# Design review of a minibinder against MraZ

The target was the transcriptional regulator MraZ from Aquisalinus.

Target sequence: MALATEIAGEARSAGEVQFLGTFTNKLDSKGRLSVPADFRKMLLGANPDFDGFICARSLTRPVLECGGPALLDHFMRQVSSIDEFDEDRELIEEAFLASSQRLFFDETGRVSMPAEMREHCGLTTHATLVGRRGIFQIWHPDAYKQRMDKLGGVIARHSETMRARTLPSMEKARQEKGGRRDG

Starting binder sequence: SSAADNALDVMLQRAESSDLSPELRERIRRAIAEFRAEVRAAGDSISPEERRRRGMELARSLFVEVMMEPRQ

Predicted structure:
Amino acid sequence: MALATEIAGEARSAGEVQFLGTFTNKLDSKGRLSVPADFRKMLLGANPDFDGFICARSLTRPVLECGGPALLDHFMRQVSSIDEFDEDRELIEEAFLASSQRLFFDETGRVSMPAEMREHCGLTTHATLVGRRGIFQIWHPDAYKQRMDKLGGVIARHSETMRARTLPSMEKARQEKGGRRDG
Amino acid sequence: SSAADNALDVMLQRAESSDLSPELRERIRRAIAEFRAEVRAAGDSISPEERRRRGMELARSLFVEVMMEPRQ
């Protein structure tokens, strides 16, 4: 079997990697950031020989896109709507390859955040790490809070419609499945 | 230069400035040199679009190898 998953040495683990949860951790005065143990576990499972992760600056937001070997695949899916011969797509691909870096964990599970990545997000004393299943993101905490406040406003505007139409059905479906969303 | 050529140059810079095994460094240099020699020899028999596509494909392949490299 000559698939990219065999390169990782754990074909099913690579396809099953999930980053879940939201964590706000300190950056120390030298720019080191503690990465949650659950994320480190998922990264090690995806590539046992690499005690770290790949980090790239988002091209559209002041956010970092992070993950294991599948980060390139995630990125390629994001650009898949642009024709592969479009020179703008080629520039976007160049930027991703050029800006991506390997970051390695120290003995305590921290990484040294490069200055350009800290500057991209405006990080100073804290960063928020957000699981997005196949990847995780690094945000400035205030930017993430603003994002969540906006989401709360959207949900509030639609809450009457959502309760009137679908919420009881969806809760019944979850209960019938035994509520199994371990992840 | 094209974005594909720039991406290949990024991979050459990684081969020289990152903590990679000597074997991977040499593989990167050789793969890019062979690709560029092949393109030069082919001249107009390969369209500019196909040259760029193949160059970017090589850059992505080398990127995966770099990202999979054990810590030296």
């Amino acid at each position: 079997m000559a698939l990219a998953t065999e390169i990782a040495g754990e074909a099913r683990s690579a396809g099953e990697v999930q980053f879940l949860g939201t964590f706000t951790n300190k950056l120390d005065s030298k720019g080191r950031l503690s990465v949650p143990a659950d994320f480190r576990k998922m990264l090690l499972g995806a590539n046992p020989d690499f005690d770290g992760f790949i980090c790239a600056r988002s091209l559209t937001r002041p956010v970092l896109e992070c993950g294991g070997p599948a980060l390139l695949d995630h990125f390629m899916r994001q650009v898949s709507s642009i024709d592969e011969f479009d020179e703008d797509r080629e520039l976007i691909e160049e930027a991703f390859l050029a800006s991506s870096q390997r970051l390695f964990f120290d003995e305590t599970g921290r990484v040294s955040m490069p200055a350009e990545m800290r500057e991209h997000c405006g990080l100073t004393t804290h960063a928020t790490l957000v699981g997005r299943r196949g990847i995780f993101q690094i945000w400035h905490p205030d930017a993430y809070k603003q994002r969540m406040d906006k989401l709360g406003g959207v949900i509030a505007r639609h809450s009457e419609t959502m309760r009137a139409r679908t919420l009881p059905s969806m809760e019944k479906a979850r209960q019938e499945k035994g509520g199994r969303r371990d992840g | 230069s094209s974005a594909a050529d720039n991406a290949l140059d990024v991979m050459l810079q990684r081969a020289e400035s990152s903590d990679l095994s000597p074997e991977l460094r040499e593989r990167i240099r050789r793969a890019i040199a062979e690709f560029r020699a092949e393109v030069r020899a082919a001249g107009d028999s390969i369209s500019p679009e196909e040259r760029r596509r193949r160059g970017m494909e090589l850059a992505r392949s080398l990127f995966v190898e770099v990202m999979m490299e054990p810590r030296q």

All structures and binding effects here were predicted, not measured, and may be mistaken.

## 1. A3K/R52E

The double mutation A3K/R52E is expected to hurt binding badly. In the parent sequence, Ala3 in helix 1 lay against the target's Glu90, Leu91 and Glu94, while Arg52 in helix 3 formed salt bridges with its Glu87 and Glu90. The mutant could not be placed reliably on MraZ. Charge repulsion at position 52 was a plausible cause, but neither mutation was tested alone.

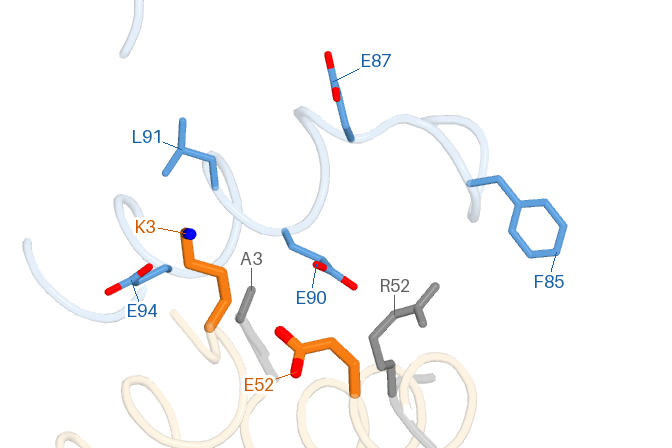
A3K/R52E, with old side chains in gray, new ones in orange, and target residues including Glu87, Glu90 and Glu94 in blue. In every panel, a dashed line is a polar contact in that particular model; the text goes by what most predictions agree on, which may be fewer bonds.

## 2. R60Q/R71V

R60Q/R71V is expected to hurt. In helix 3, Gln60 still touched the target's Met76 and reached Leu72 and Leu97, but lacked arginine's salt bridge to Glu93. In the binder's tail, Val71 stayed against target Phe104, added Phe50, and exchanged a hydrogen bond to the Phe105 backbone for one to the Asp49 backbone. The lost salt bridge may have mattered, though the two effects could not be separated.

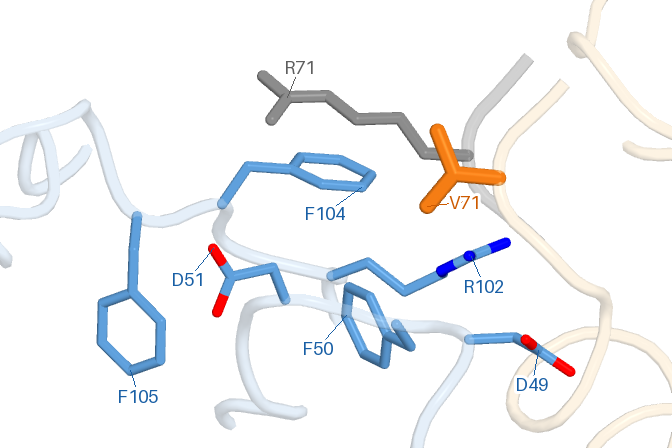
R71V beside target Asp49, Phe50, Phe104 and Phe105.

## 3. M11Q/S18M

Together, M11Q/S18M are expected to help. Neither original residue had a stable contact with MraZ. Gln11 in helix 1 only grazed target Leu97, whereas Met18, in the following loop, rested against target Arg102. Elsewhere, binder Arg14 gained a hydrogen bond to the target's Ala98 backbone, and binder Arg71 lost its bond to Phe105. Methionine's longer reach offered one explanation, but the credit belonged to the pair. This mutant became the parent sequence.

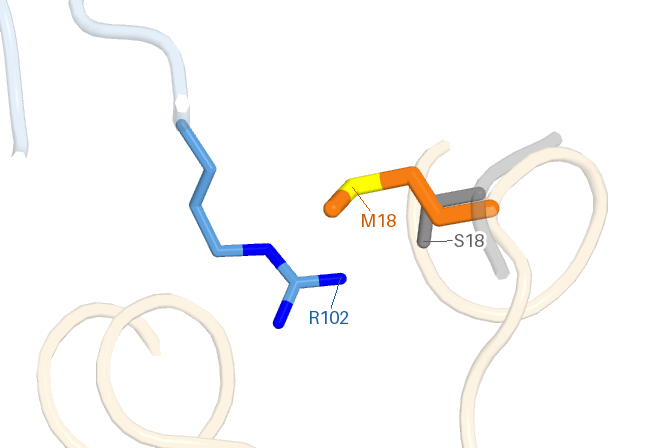
S18M beside target Arg102.

## 4. R14M/M68R

R14M/M68R is expected to hurt severely. Arg14 in helix 1 had hydrogen-bonded to the target backbone at Leu97, Ala98 and Ser100, and Met68 in helix 3 had touched the target's Phe50, Ile54 and Pro69. No dependable binding arrangement emerged for the mutant. Removing hydrogen-bond donors, putting a charge on a nonpolar patch, or both could have been responsible.

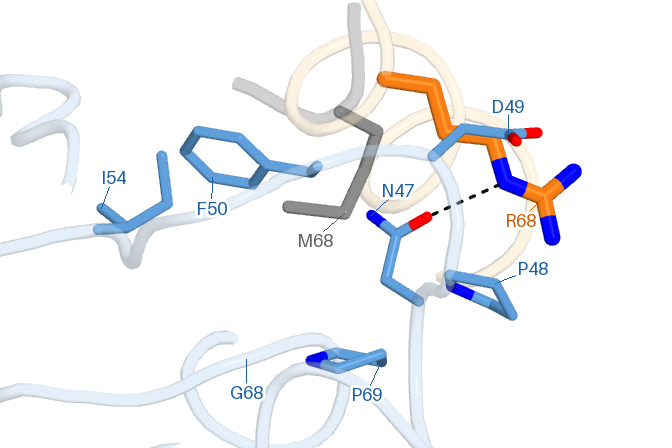
M68R among target Phe50, Ile54 and Pro69.

## 5. E49L/R53H

Little change is expected from E49L/R53H. Both helix 3 positions kept their contact with target Phe85, although His53 no longer reached target Glu84. The phenyl ring apparently accepted quite different neighbors. The parent sequence was retained.

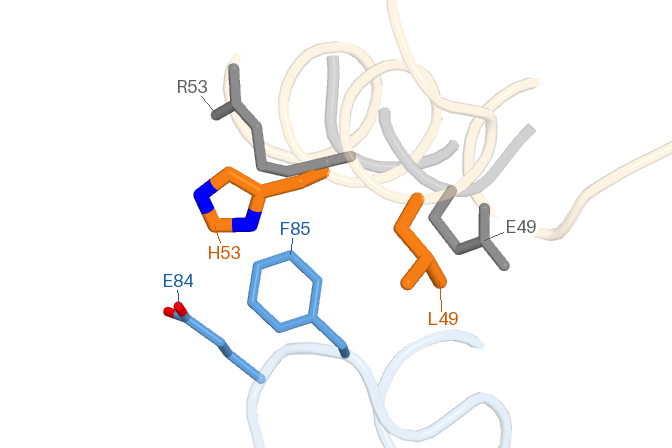
E49L/R53H beside target Glu84 and Phe85.

## 6. E49I

E49I is expected to neither help nor hurt. Binder Ile49 leaned on target Phe85 as glutamate had, suggesting that a more hydrophobic side chain offered little here. It was not carried forward.

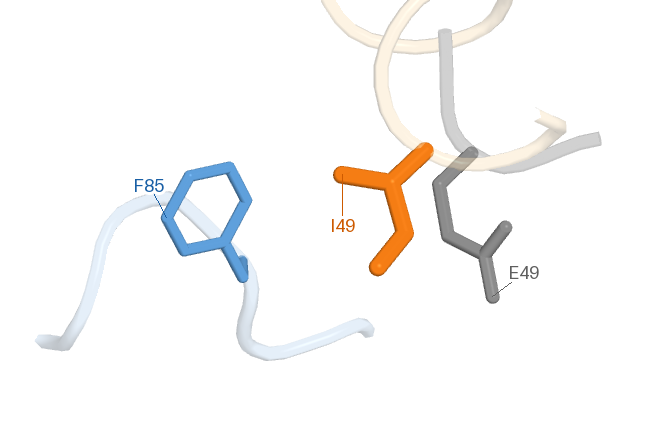
E49I beside target Phe85.

## 7. M67Y

The single mutation M67Y is expected to hurt greatly. Met67, late in helix 3, had touched the target's Ile54, Ser100, Gln101 and Arg102, and tyrosine kept only Ile54. Binder Arg14 also lost its bond to target Ala98. The rigid ring probably could not follow a surface that flexible methionine had fitted, and a new hydrogen bond from the binder's Val66 backbone to target Arg102 did not compensate.

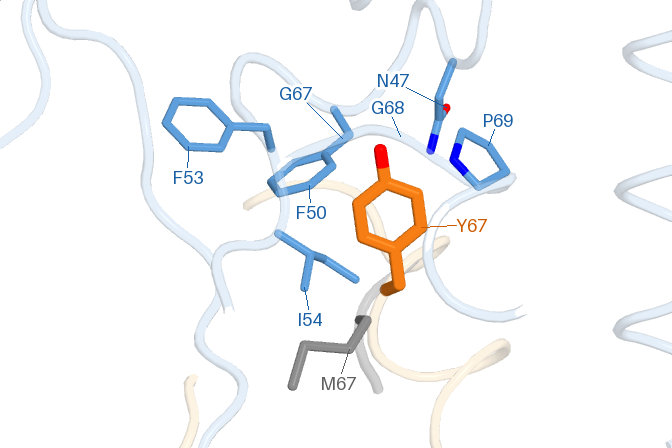
M67Y among target Phe50, Ile54 and Pro69.

## 8. F63V

With F63V, binding is expected to be badly hurt. Phe63 in helix 3 had spanned the target's Leu72, Phe96, Leu97 and Ser100, while valine reached only Leu97. Although still hydrophobic, valine was probably too small to fill this largely nonpolar site.

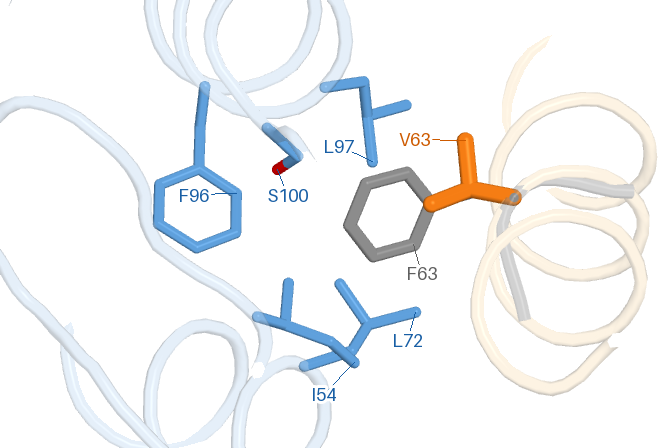
F63V among target Leu72, Phe96, Leu97 and Ser100.

## 9. M56Y

M56Y is expected to hurt by a wide margin. Tyr56 in helix 3 kept methionine's contacts with target Glu90 and Glu93 and added a hydrogen bond to the Glu90 backbone. However, binder Ala3 lost touch with target Leu91 and Glu94, and binder Arg52 lost its salt bridge to Glu87. The bulky ring seemed to gain one local bond at the expense of the surrounding fit.

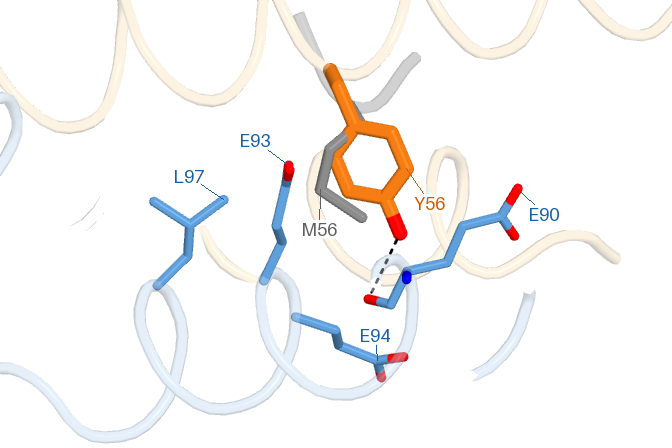
M56Y beside target Glu90, Glu93, Glu94 and Leu97.

## 10. R14L

R14L is expected to hurt sharply. Binder Leu14 made no lasting contact with MraZ, so the bonds to the target backbone at Leu97, Ala98 and Ser100 disappeared. Carbonyl oxygens at the end of a helix often need hydrogen-bond donors, which arginine's side chain has and leucine's lacks. That likely explained much of the loss.

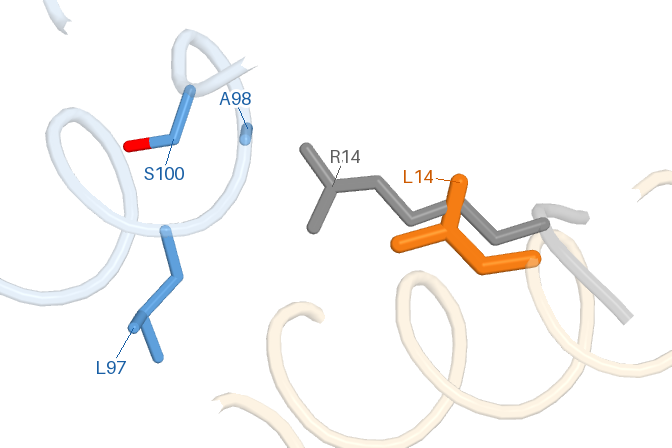
R14L beside target Leu97, Ala98 and Ser100.

## 11. A3Y

Binding is expected to stay about the same with A3Y. Binder Tyr3 met the target's Glu90, Leu91 and Glu94, as alanine had. Along helix 1, Ala7 gained a contact with target Glu94, while Asn6 lost its hydrogen bond to it. There appeared to be room for a ring but no net benefit, and the parent sequence stood.

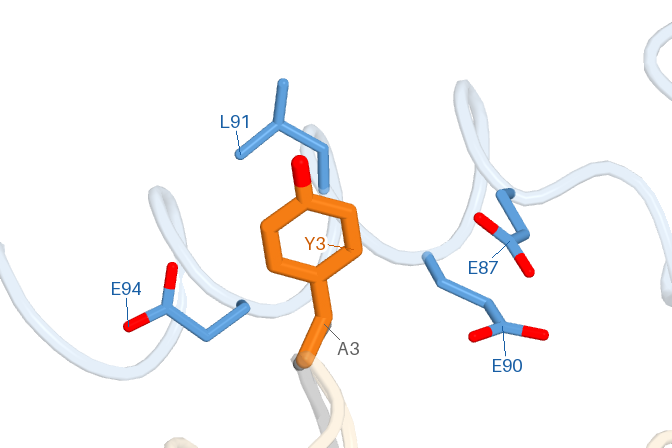
A3Y beside target Glu90, Leu91 and Glu94.

## 12. R14K

R14K is expected to hurt. Binder Lys14 preserved the positive charge and the bond to the target's Leu97 backbone, but not those to Ala98 and Ser100. Charge alone seemed insufficient, probably because arginine's broad guanidinium group could span acceptors that lysine's single amine could not.

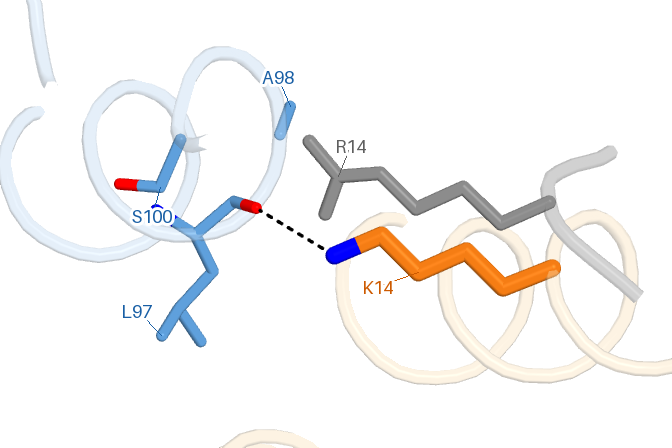
R14K beside target Leu97, Ala98 and Ser100.

## 13. R14P/R71K

The combination R14P/R71K is expected to hurt. The binder sat differently on MraZ, with Pro14 making no consistent contact. Binder Arg71 had formed a salt bridge with target Asp51 and rested on Phe104, whereas Lys71 only brushed target Arg102. Proline may also have disturbed helix 1, but each mutation's share remained unknown.

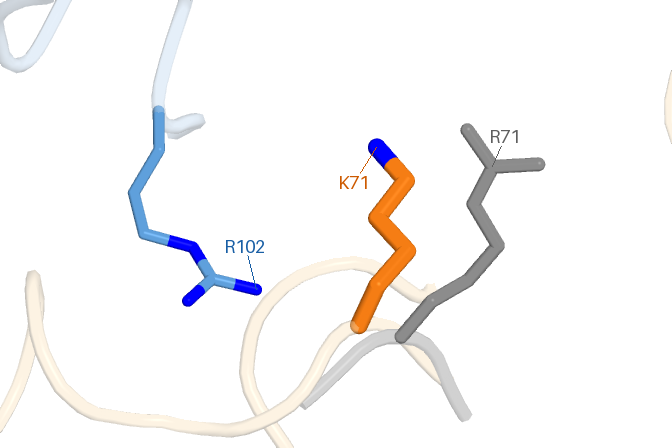
R71K near target Arg102, with the old binder overlaid on the new pose.

## 14. R14N

R14N is expected to hurt binding. Asparagine can donate hydrogen bonds, but binder Asn14 held no steady contact and was presumably too short to reach the target backbone. The contacts did not explain why it cost less than leucine.

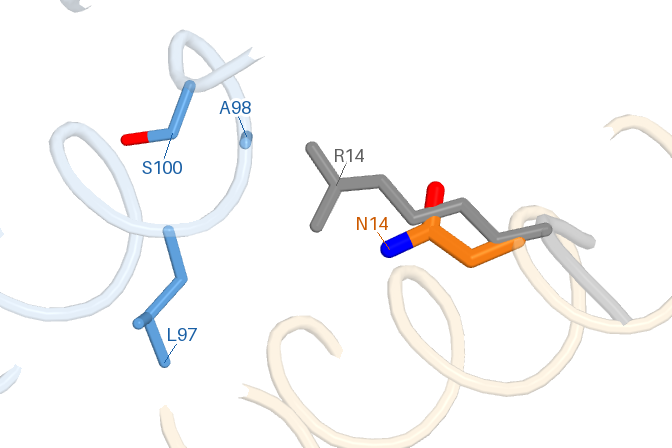
R14N beside target Leu97, Ala98 and Ser100.

## 15. V64L

V64L is expected to help. Val64 in helix 3 had only skimmed target Leu72, while leucine settled against both Leu72 and Pro69. Binder Arg60 also gained a contact with Leu72 and binder Met68 with target Asn47, though binder Met67 lost target Ser100. The extra carbon probably closed a gap over a nonpolar patch. The mutation was kept.

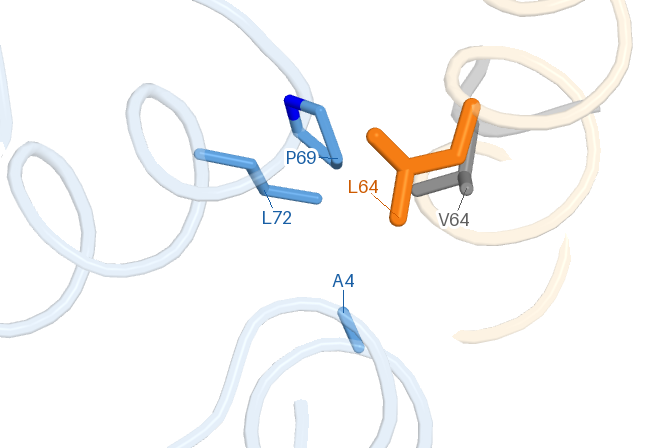
V64L beside target Pro69 and Leu72.

## The final design and what the predictions favor

The best design overall carried M11Q/S18M/V64L. It was predicted to bind better than the start, and its interface was modelled with confidence.

Final binder sequence: SSAADNALDVQLQRAESMDLSPELRERIRRAIAEFRAEVRAAGDSISPEERRRRGMELARSLFLEVMMEPRQ

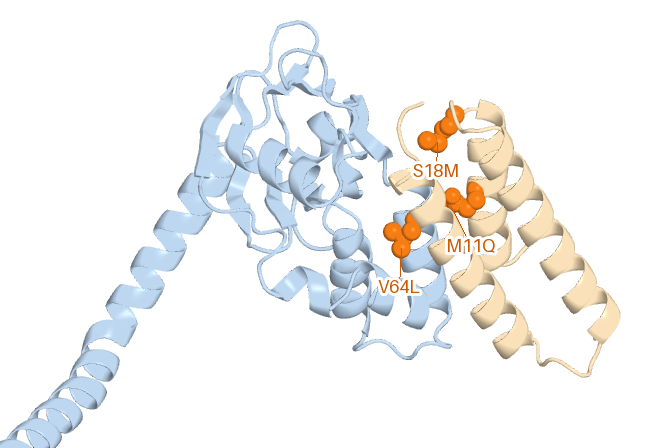
The final complex, with the target in pale blue, the binder in pale orange and side chains that differ from the start as orange spheres.

The predictions favored arginine at binder position 14, donating hydrogen bonds to the target backbone at Leu97, Ala98 and Ser100. Every mutant that replaced it fared worse, even with lysine. They also favored Gln11 and Met18 as a pair.

Along helix 3, they favored closely fitted hydrophobic side chains: a large ring at 63 against target Phe96 and Leu97, leucine at 64 against target Pro69 and Leu72, and flexible methionines at 56 and 67. Binder Arg52 and Arg60, facing the target's glutamates, seemed worth keeping, as did Met68 and Arg71, although all four were changed only in double mutants. Binder positions 3, 49 and 53 tolerated the substitutions tried, without gain.

The changes to avoid, on these predictions, were replacing Arg14, shrinking Phe63, putting tyrosine at 56 or 67, and probably presenting a negative charge to the target's acidic helix from position 52.